Side-chain replacements in a minibinder for a bacterial NFACT domain

Our target is a bacterial NFACT RNA binding domain-containing protein.

The target sequence is: MARRFVSPDGFTVLVGRSAADNDLLTLKLGEPRDAWLHVAAGSGSHVVVRNPEGLERLPRDTLRFAAALAVSYSKARRGGSVTVHVATCADVSKPRGLPPGKVQLRRFSSVQVSPSRED

The starting minibinder is: MTEEEELLRFFDVLLRAGPDELTGFERAFTQMARAIYEEDGFEEMPPFVRELLRRIVEKVERRRR

Structure prediction before any mutation:
Amino acid sequence: MARRFVSPDGFTVLVGRSAADNDLLTLKLGEPRDAWLHVAAGSGSHVVVRNPEGLERLPRDTLRFAAALAVSYSKARRGGSVTVHVATCADVSKPRGLPPGKVQLRRFSSVQVSPSRED
Amino acid sequence: MTEEEELLRFFDVLLRAGPDELTGFERAFTQMARAIYEEDGFEEMPPFVRELLRRIVEKVERRRR
Repeated sequence: MARRFVSPDGFTVLVGRSAADNDLLTLKLGEPRDAWLHVAAGSGSHVVVRNPEGLERLPRDTLRFAAALAVSYSKARRGGSVTVHVATCADVSKPRGLPPGKVQLRRFSSVQVSPSRED
Repeated sequence: MTEEEELLRFFDVLLRAGPDELTGFERAFTQMARAIYEEDGFEEMPPFVRELLRRIVEKVERRRR
């Protein structure tokens, strides 16, 4: 159902395949401490990073990897930098009446993703 | 060369790269892209993935000169 990848630091990264799969991944399968990522503007897959140790901050390369997947599976059409929201699954909710794949964020931070960033 | 042939060249370059030629991120990203290709095929390869792979290849080839 969800796509499964392993980050450079060994974290499991899950990517939803559809709006319904995004809801399942985010609201049922995600643990409260797991990271959640999604492009800031437009539609795209939900990305969940398993965080079994409950780290307050994920390693930089794991965040970069997960954010790149969020952009990769999004409708964002940029030659430049794309903003990706980062939250925990605990801070993601789905109020009654929202369509499949739509959620509400209690709080989040942001990261920027581009193909030629600093590397 | 077709875009698919170009992608296969990127994999050939990057999956054969030496331990010091790629960062951990670049190696993990390449392995992820290969998995997408093998499971879902070229038509499901996101353009962003191909663009990032191209830039990694350009870096590797520039450094080999």

Every structure and every verdict on binding here comes from computation, and none from experiment.

We begin by changing the binder's Phe48 to His. This phenylalanine, in the third helix, rests against the target's Ala68, Val71, Ser72, Val113, Ser114 and Pro115. The variant's predicted affinity sinks far below that of the starting design, which remains our baseline, the best design so far. No reliable bound arrangement emerges. Histidine is smaller and more polar, so it probably makes a poor filling for this largely nonpolar pocket.

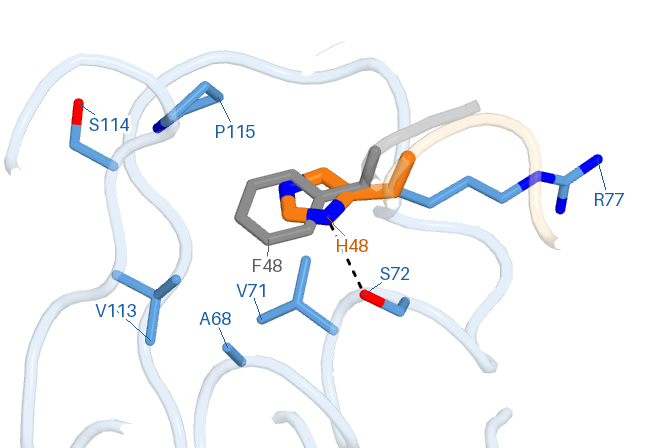
Phe48 to His is shown near the target's Ala68, Val71, Val113 and Pro115, with the old side chain gray, the new one orange and target residues blue. In every panel, a dashed line is a polar contact in that particular model; the text follows the consensus of the predictions, so the two can differ.

Next we change Ala28 to Glu, in the binder's second helix, where the alanine lies against the target's Pro8 and Phe65. Predicted binding after this replacement is much weaker, and the binder cannot be placed with confidence. A spot that suits a methyl group likely has neither room for glutamate nor a partner for its charge.

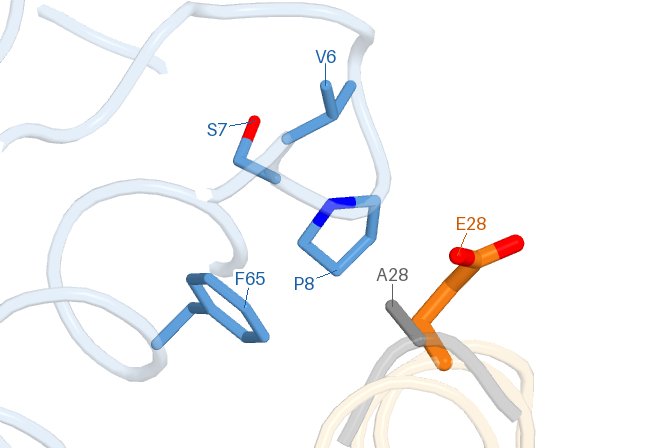
Ala28 to Glu is shown with the target's Val6, Ser7, Pro8 and Phe65.

One turn along that helix, we change Met32 to Glu. The methionine nestles among the target's Phe5, Phe65 and Leu69. In this variant, modelled recognition of the target is far poorer than in the baseline, and the complex is uncertain. Burying a carboxylate among three greasy side chains would strip away its water and offer little in return.

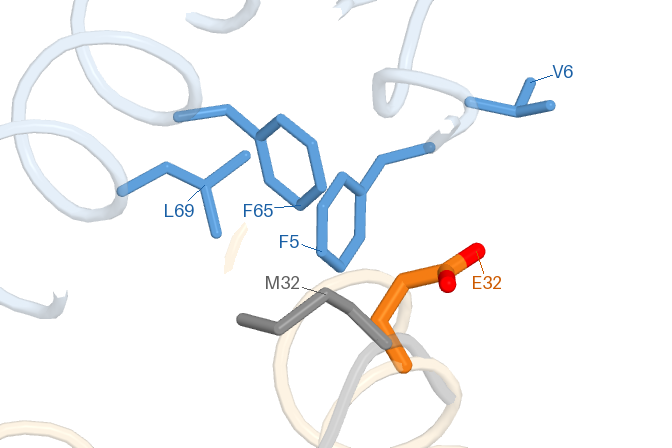
Met32 to Glu is shown with the target's Phe5, Val6, Phe65 and Leu69.

Now we return to the binder's ring in the pocket between the target's Val71 and Pro115, changing Phe48 to Gln. The variant is predicted to bind less strongly than the baseline. Glutamine only grazes the target's Ser72, Ser74 and Arg78, which suggests that the flexible amide turns toward polar neighbors and leaves the pocket unfilled. The contacts do not explain why it costs less than histidine.

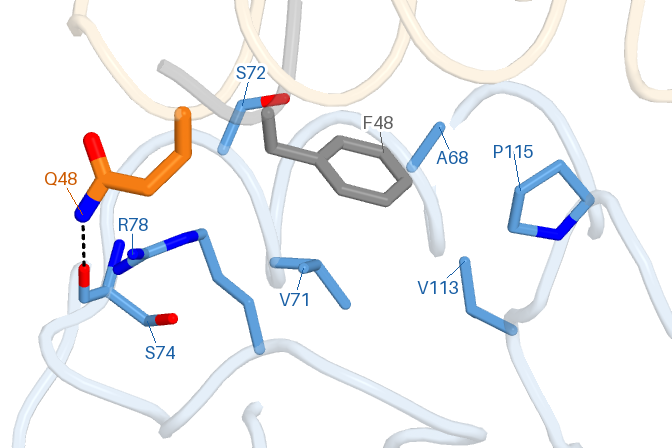
Phe48 to Gln is shown with target residues including Val71, Ser72, Ser74, Arg78 and Pro115.

The next step takes the binder's Phe25 to Glu. This second-helix ring lies against the target's Pro8, Arg64 and Phe65. Computed binding by the variant trails the baseline by a long way, and no dependable pose is found. An arginine neighbor might seem to invite an acid, but the ring's broad, flat surface is probably what counts here.

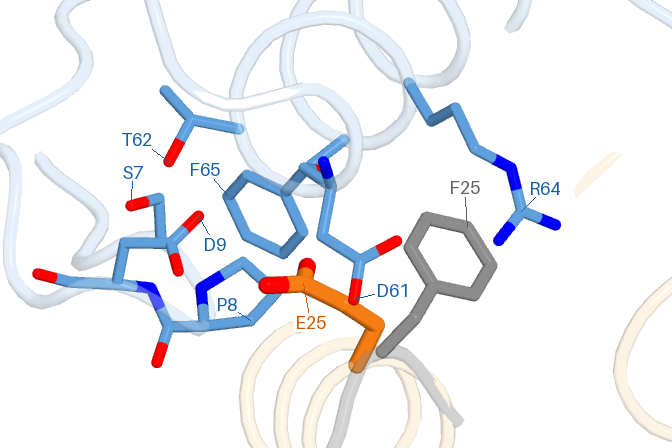
Phe25 to Glu, with the variant laid onto the earlier design's pose, is shown near the target's Pro8, Asp61, Arg64 and Phe65.

We then change Ala35 to Glu, at a second-helix position that has no steady contact with the target. Swapped into the baseline, this replacement greatly boosts predicted binding, and we carry it forward. The glutamate just brushes the target's Arg4 and Phe5. At this edge of the interface it can presumably stay in water while feeling the arginine's positive charge, although such light contact does not account for so large a gain.

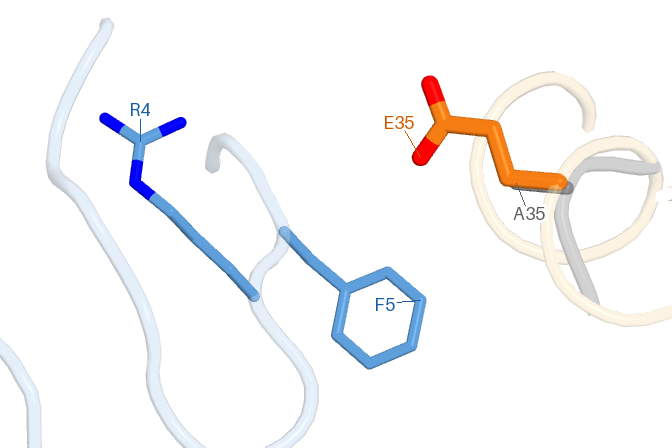
Ala35 to Glu is shown with the target's Arg4 and Phe5.

On this new baseline we change the neighboring Ile36 to Leu. The isoleucine sits against the target's Phe5 and Tyr73. The variant's predicted affinity falls below the baseline's. Leucine loses Phe5 and makes only glancing contact with the target's Arg3 and Tyr73. The two side chains are isomers, so the position of the branch probably decides the fit.

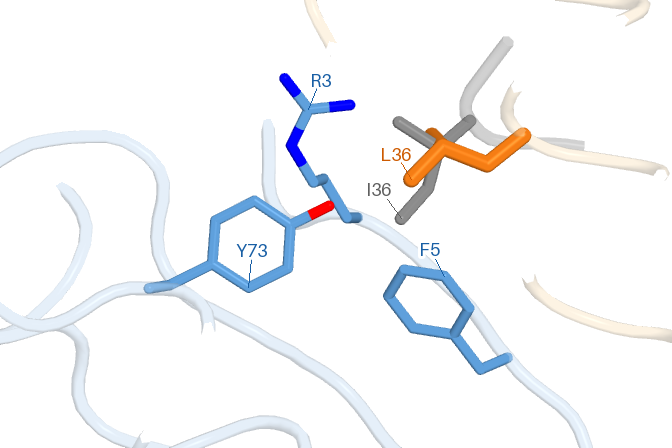
Ile36 to Leu is shown with the target's Arg3, Phe5 and Tyr73.

Staying in the binder's second helix, we change Phe29 to Tyr. The phenylalanine lightly touches the target's Phe65 and Ala68. Modelled binding after the replacement is much weaker. Yet tyrosine presses more closely on both residues and adds a hydrogen bond to the target's Ser72, so the contacts do not explain the loss. Perhaps burying the hydroxyl costs more than the bond repays.

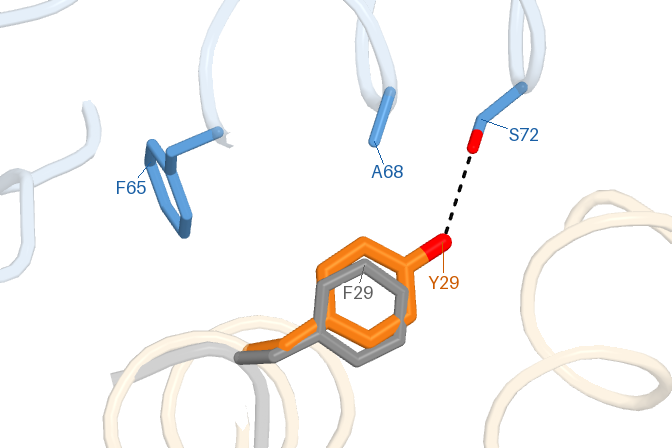
Phe29 to Tyr is shown with the target's Phe65, Ala68 and Ser72.

In the binder's third helix we change Glu51 to Arg. The glutamate leans on the target's Pro115. In this variant, predicted recognition of the target is poorer than in the baseline. The arginine only skims Pro115 and the target's Arg78, and bringing two positive charges together is a plausible cause.

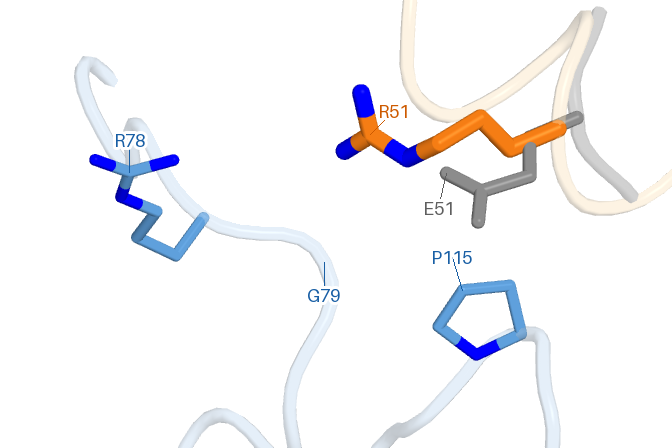
Glu51 to Arg is shown with the target's Arg78, Gly79 and Pro115.

We now repeat Phe25 to Glu, this time in a binder carrying Glu35, again removing the ring from the target's Pro8, Arg64 and Phe65. The variant is expected to bind far less strongly than the baseline, and once more it has no trustworthy pose. The gain at position 35 apparently cannot make up for the missing ring.

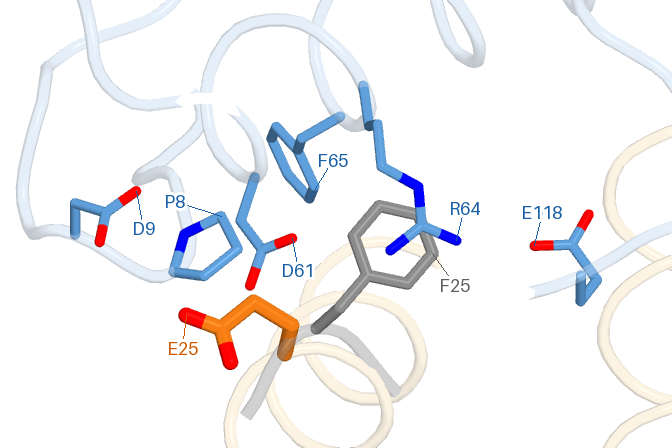
Phe25 to Glu, with the variant laid onto the earlier design's pose, is shown near the target's Pro8, Asp9, Asp61, Arg64 and Phe65.

The following step makes two replacements in the binder's third helix, Pro47 to Glu and Arg55 to Asn. The proline brushes the target's Arg78, and the arginine rests on the target's Pro115. Predicted binding by this variant surpasses the baseline's, so we keep both. Glu47 lies against Arg78 and forms a salt bridge with it, while Asn55 hydrogen bonds to the backbone of Pro115. Meanwhile the binder's Leu52 loosens its hold on that proline. Either new interaction could help, and we cannot divide the credit.

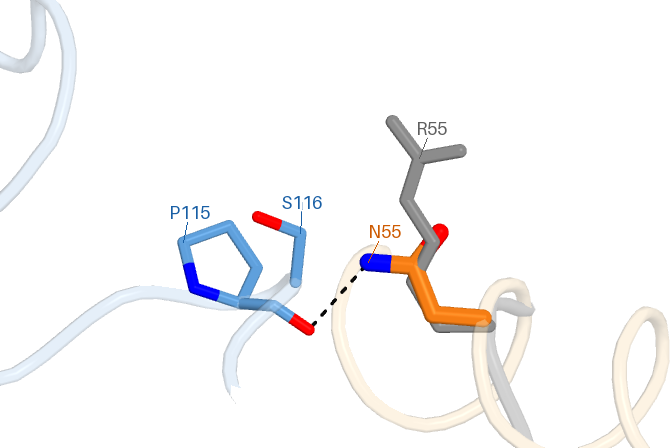
Arg55 to Asn is shown with the target's Pro115 and Ser116.

From there we change the binder's Glu35 to Phe, where the glutamate now only grazes the target's Phe5. Swapped into the baseline, the replacement severely impairs computed binding. The new ring does settle against Phe5, so added contact is no guarantee of a gain. Since glutamate beats both alanine and phenylalanine here, its charge, near the target's Arg4, may matter more than packing.

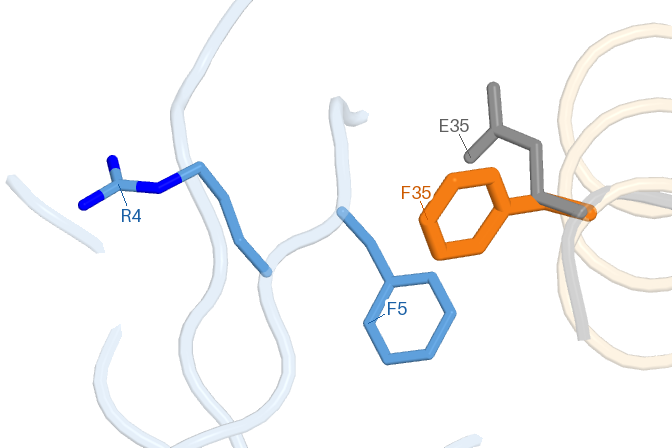
Glu35 to Phe is shown with the target's Arg4 and Phe5.

Next we change the binder's Phe48 to Tyr, in the pocket lined by the target's Ala68, Val71, Ser72, Val113, Ser114 and Pro115. The variant's predicted affinity drops below the baseline's. Tyrosine keeps all those neighbors and adds a hydrogen bond to the backbone of Ser114, so lost contact is not the explanation. Taken with histidine and glutamine, it suggests a pocket that prefers a wholly nonpolar ring.

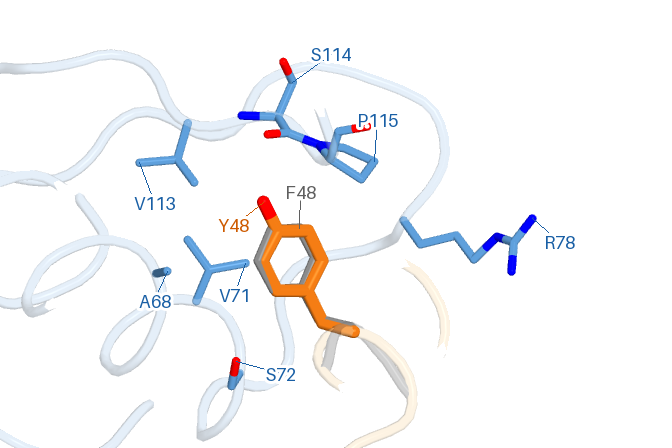
Phe48 to Tyr is shown with target residues including Ala68, Val71, Val113, Ser114 and Pro115.

A turn further along, we change the binder's Leu52 to Ser. By now the leucine has only slight contact with the target's Pro115. Predicted binding after the replacement is stronger, and this variant becomes the baseline. Serine touches Pro115 just as lightly, but elsewhere the binder's Phe25 gains contact with the target's Asp61. Shedding bulk may let the binder settle a little differently, though the local contacts offer no explanation.

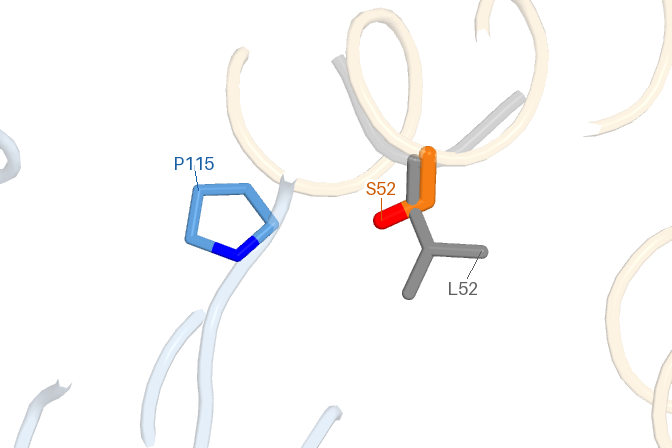
Leu52 to Ser is shown with the target's Pro115.

We then change the binder's Phe25 to Thr, where the ring now covers the target's Pro8, Asp61, Arg64 and Phe65. In this variant, modelled recognition is far poorer than in the baseline. Threonine keeps only a hydrogen bond to Asp61. Elsewhere, the binder's Ser52 gains a hydrogen bond to the backbone of the target's Ser116, and the binder's Pro46 parts from the target's Tyr73. The new bonds seem a poor exchange for aromatic packing.

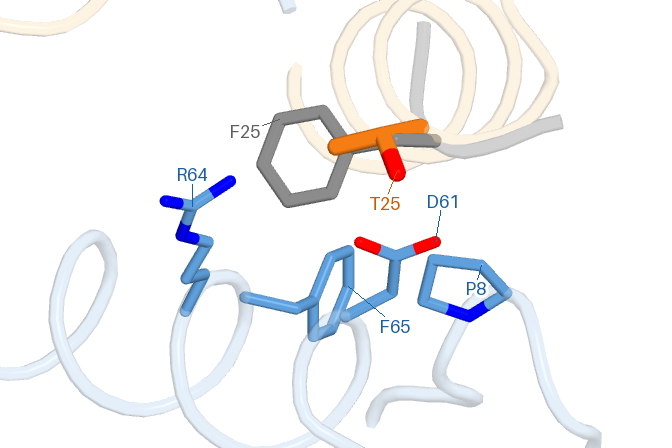
Phe25 to Thr is shown with the target's Pro8, Asp61, Arg64 and Phe65.

Now we change the binder's Glu47 to Asp. In the current baseline, this glutamate only brushes the target's Arg78. The variant is predicted to bind about as strongly as the baseline, so we keep glutamate. The shorter aspartate makes no lasting contact with the target, which suggests that direct contact from this position contributes little at this stage.

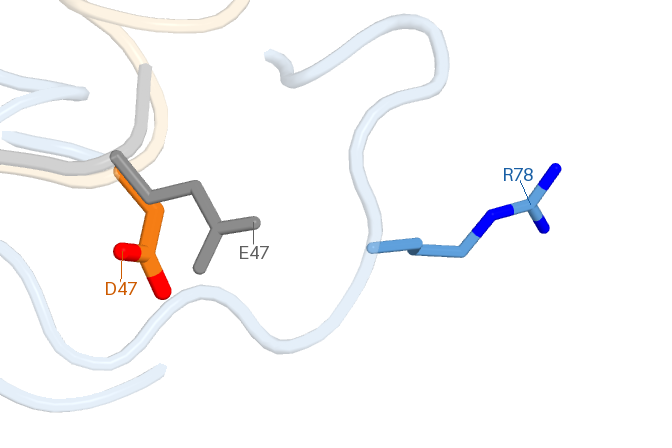
Glu47 to Asp is shown with the target's Arg78.

Back at the binder's ring over the target's Pro8, Asp61, Arg64 and Phe65, we change Phe25 to Ile. Computed binding by this variant lags far behind the baseline, and no convincing complex emerges. Like glutamate and threonine, isoleucine probably lacks the reach and flat face of phenylalanine, so being hydrophobic appears not to be enough.

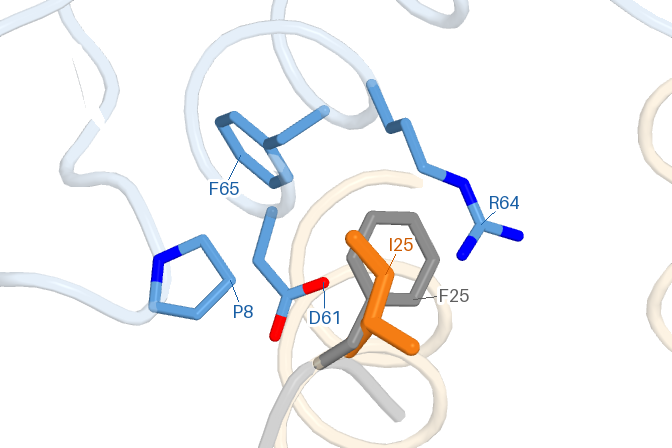
Phe25 to Ile is shown with the target's Pro8, Asp61, Arg64 and Phe65.

The best design overall therefore carries Ala35 to Glu, Pro47 to Glu, Leu52 to Ser and Arg55 to Asn. It is predicted to bind far better than the starting design, with a confidently modelled interface.

Its sequence is: MTEEEELLRFFDVLLRAGPDELTGFERAFTQMAREIYEEDGFEEMPEFVRESLRNIVEKVERRRR

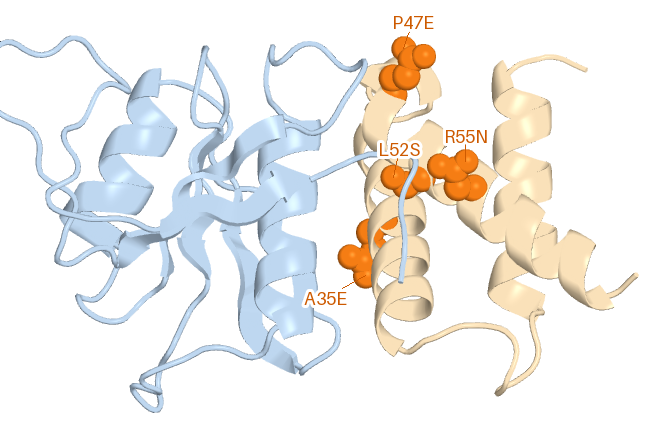
The whole final complex is shown with the target pale blue, the binder pale orange and the side chains that differ from the start as orange spheres.

So what does this target want? The predictions favor two phenylalanines on the binder: Phe25 over the target's Pro8, Asp61, Arg64 and Phe65, and Phe48 in the pocket around the target's Val71, Val113 and Pro115. Between them they favor a nonpolar face, with a small Ala28 against the target's Pro8, an unmodified Phe29, Met32 among the target's Phe5, Phe65 and Leu69, and Ile36 against the target's Phe5 and Tyr73.

Around that core, the predictions favor acids facing the target's arginines. The binder's Glu35 brings a large gain, and in the final model its Glu51 pairs with the target's Arg78 and its Asp40, never varied, with the target's Arg3. Either acid serves at binder position 47. Near the target's Pro115 and Ser116, the preferred design has the modest, polar Ser52 and Asn55, though the asparagine is never tested alone.

What the predictions discourage is charge in the nonpolar core, a positive side chain facing the target's Arg78, an aromatic ring at binder position 35, and tyrosine in place of the binder's Phe29 or Phe48, even when it offers an extra hydrogen bond.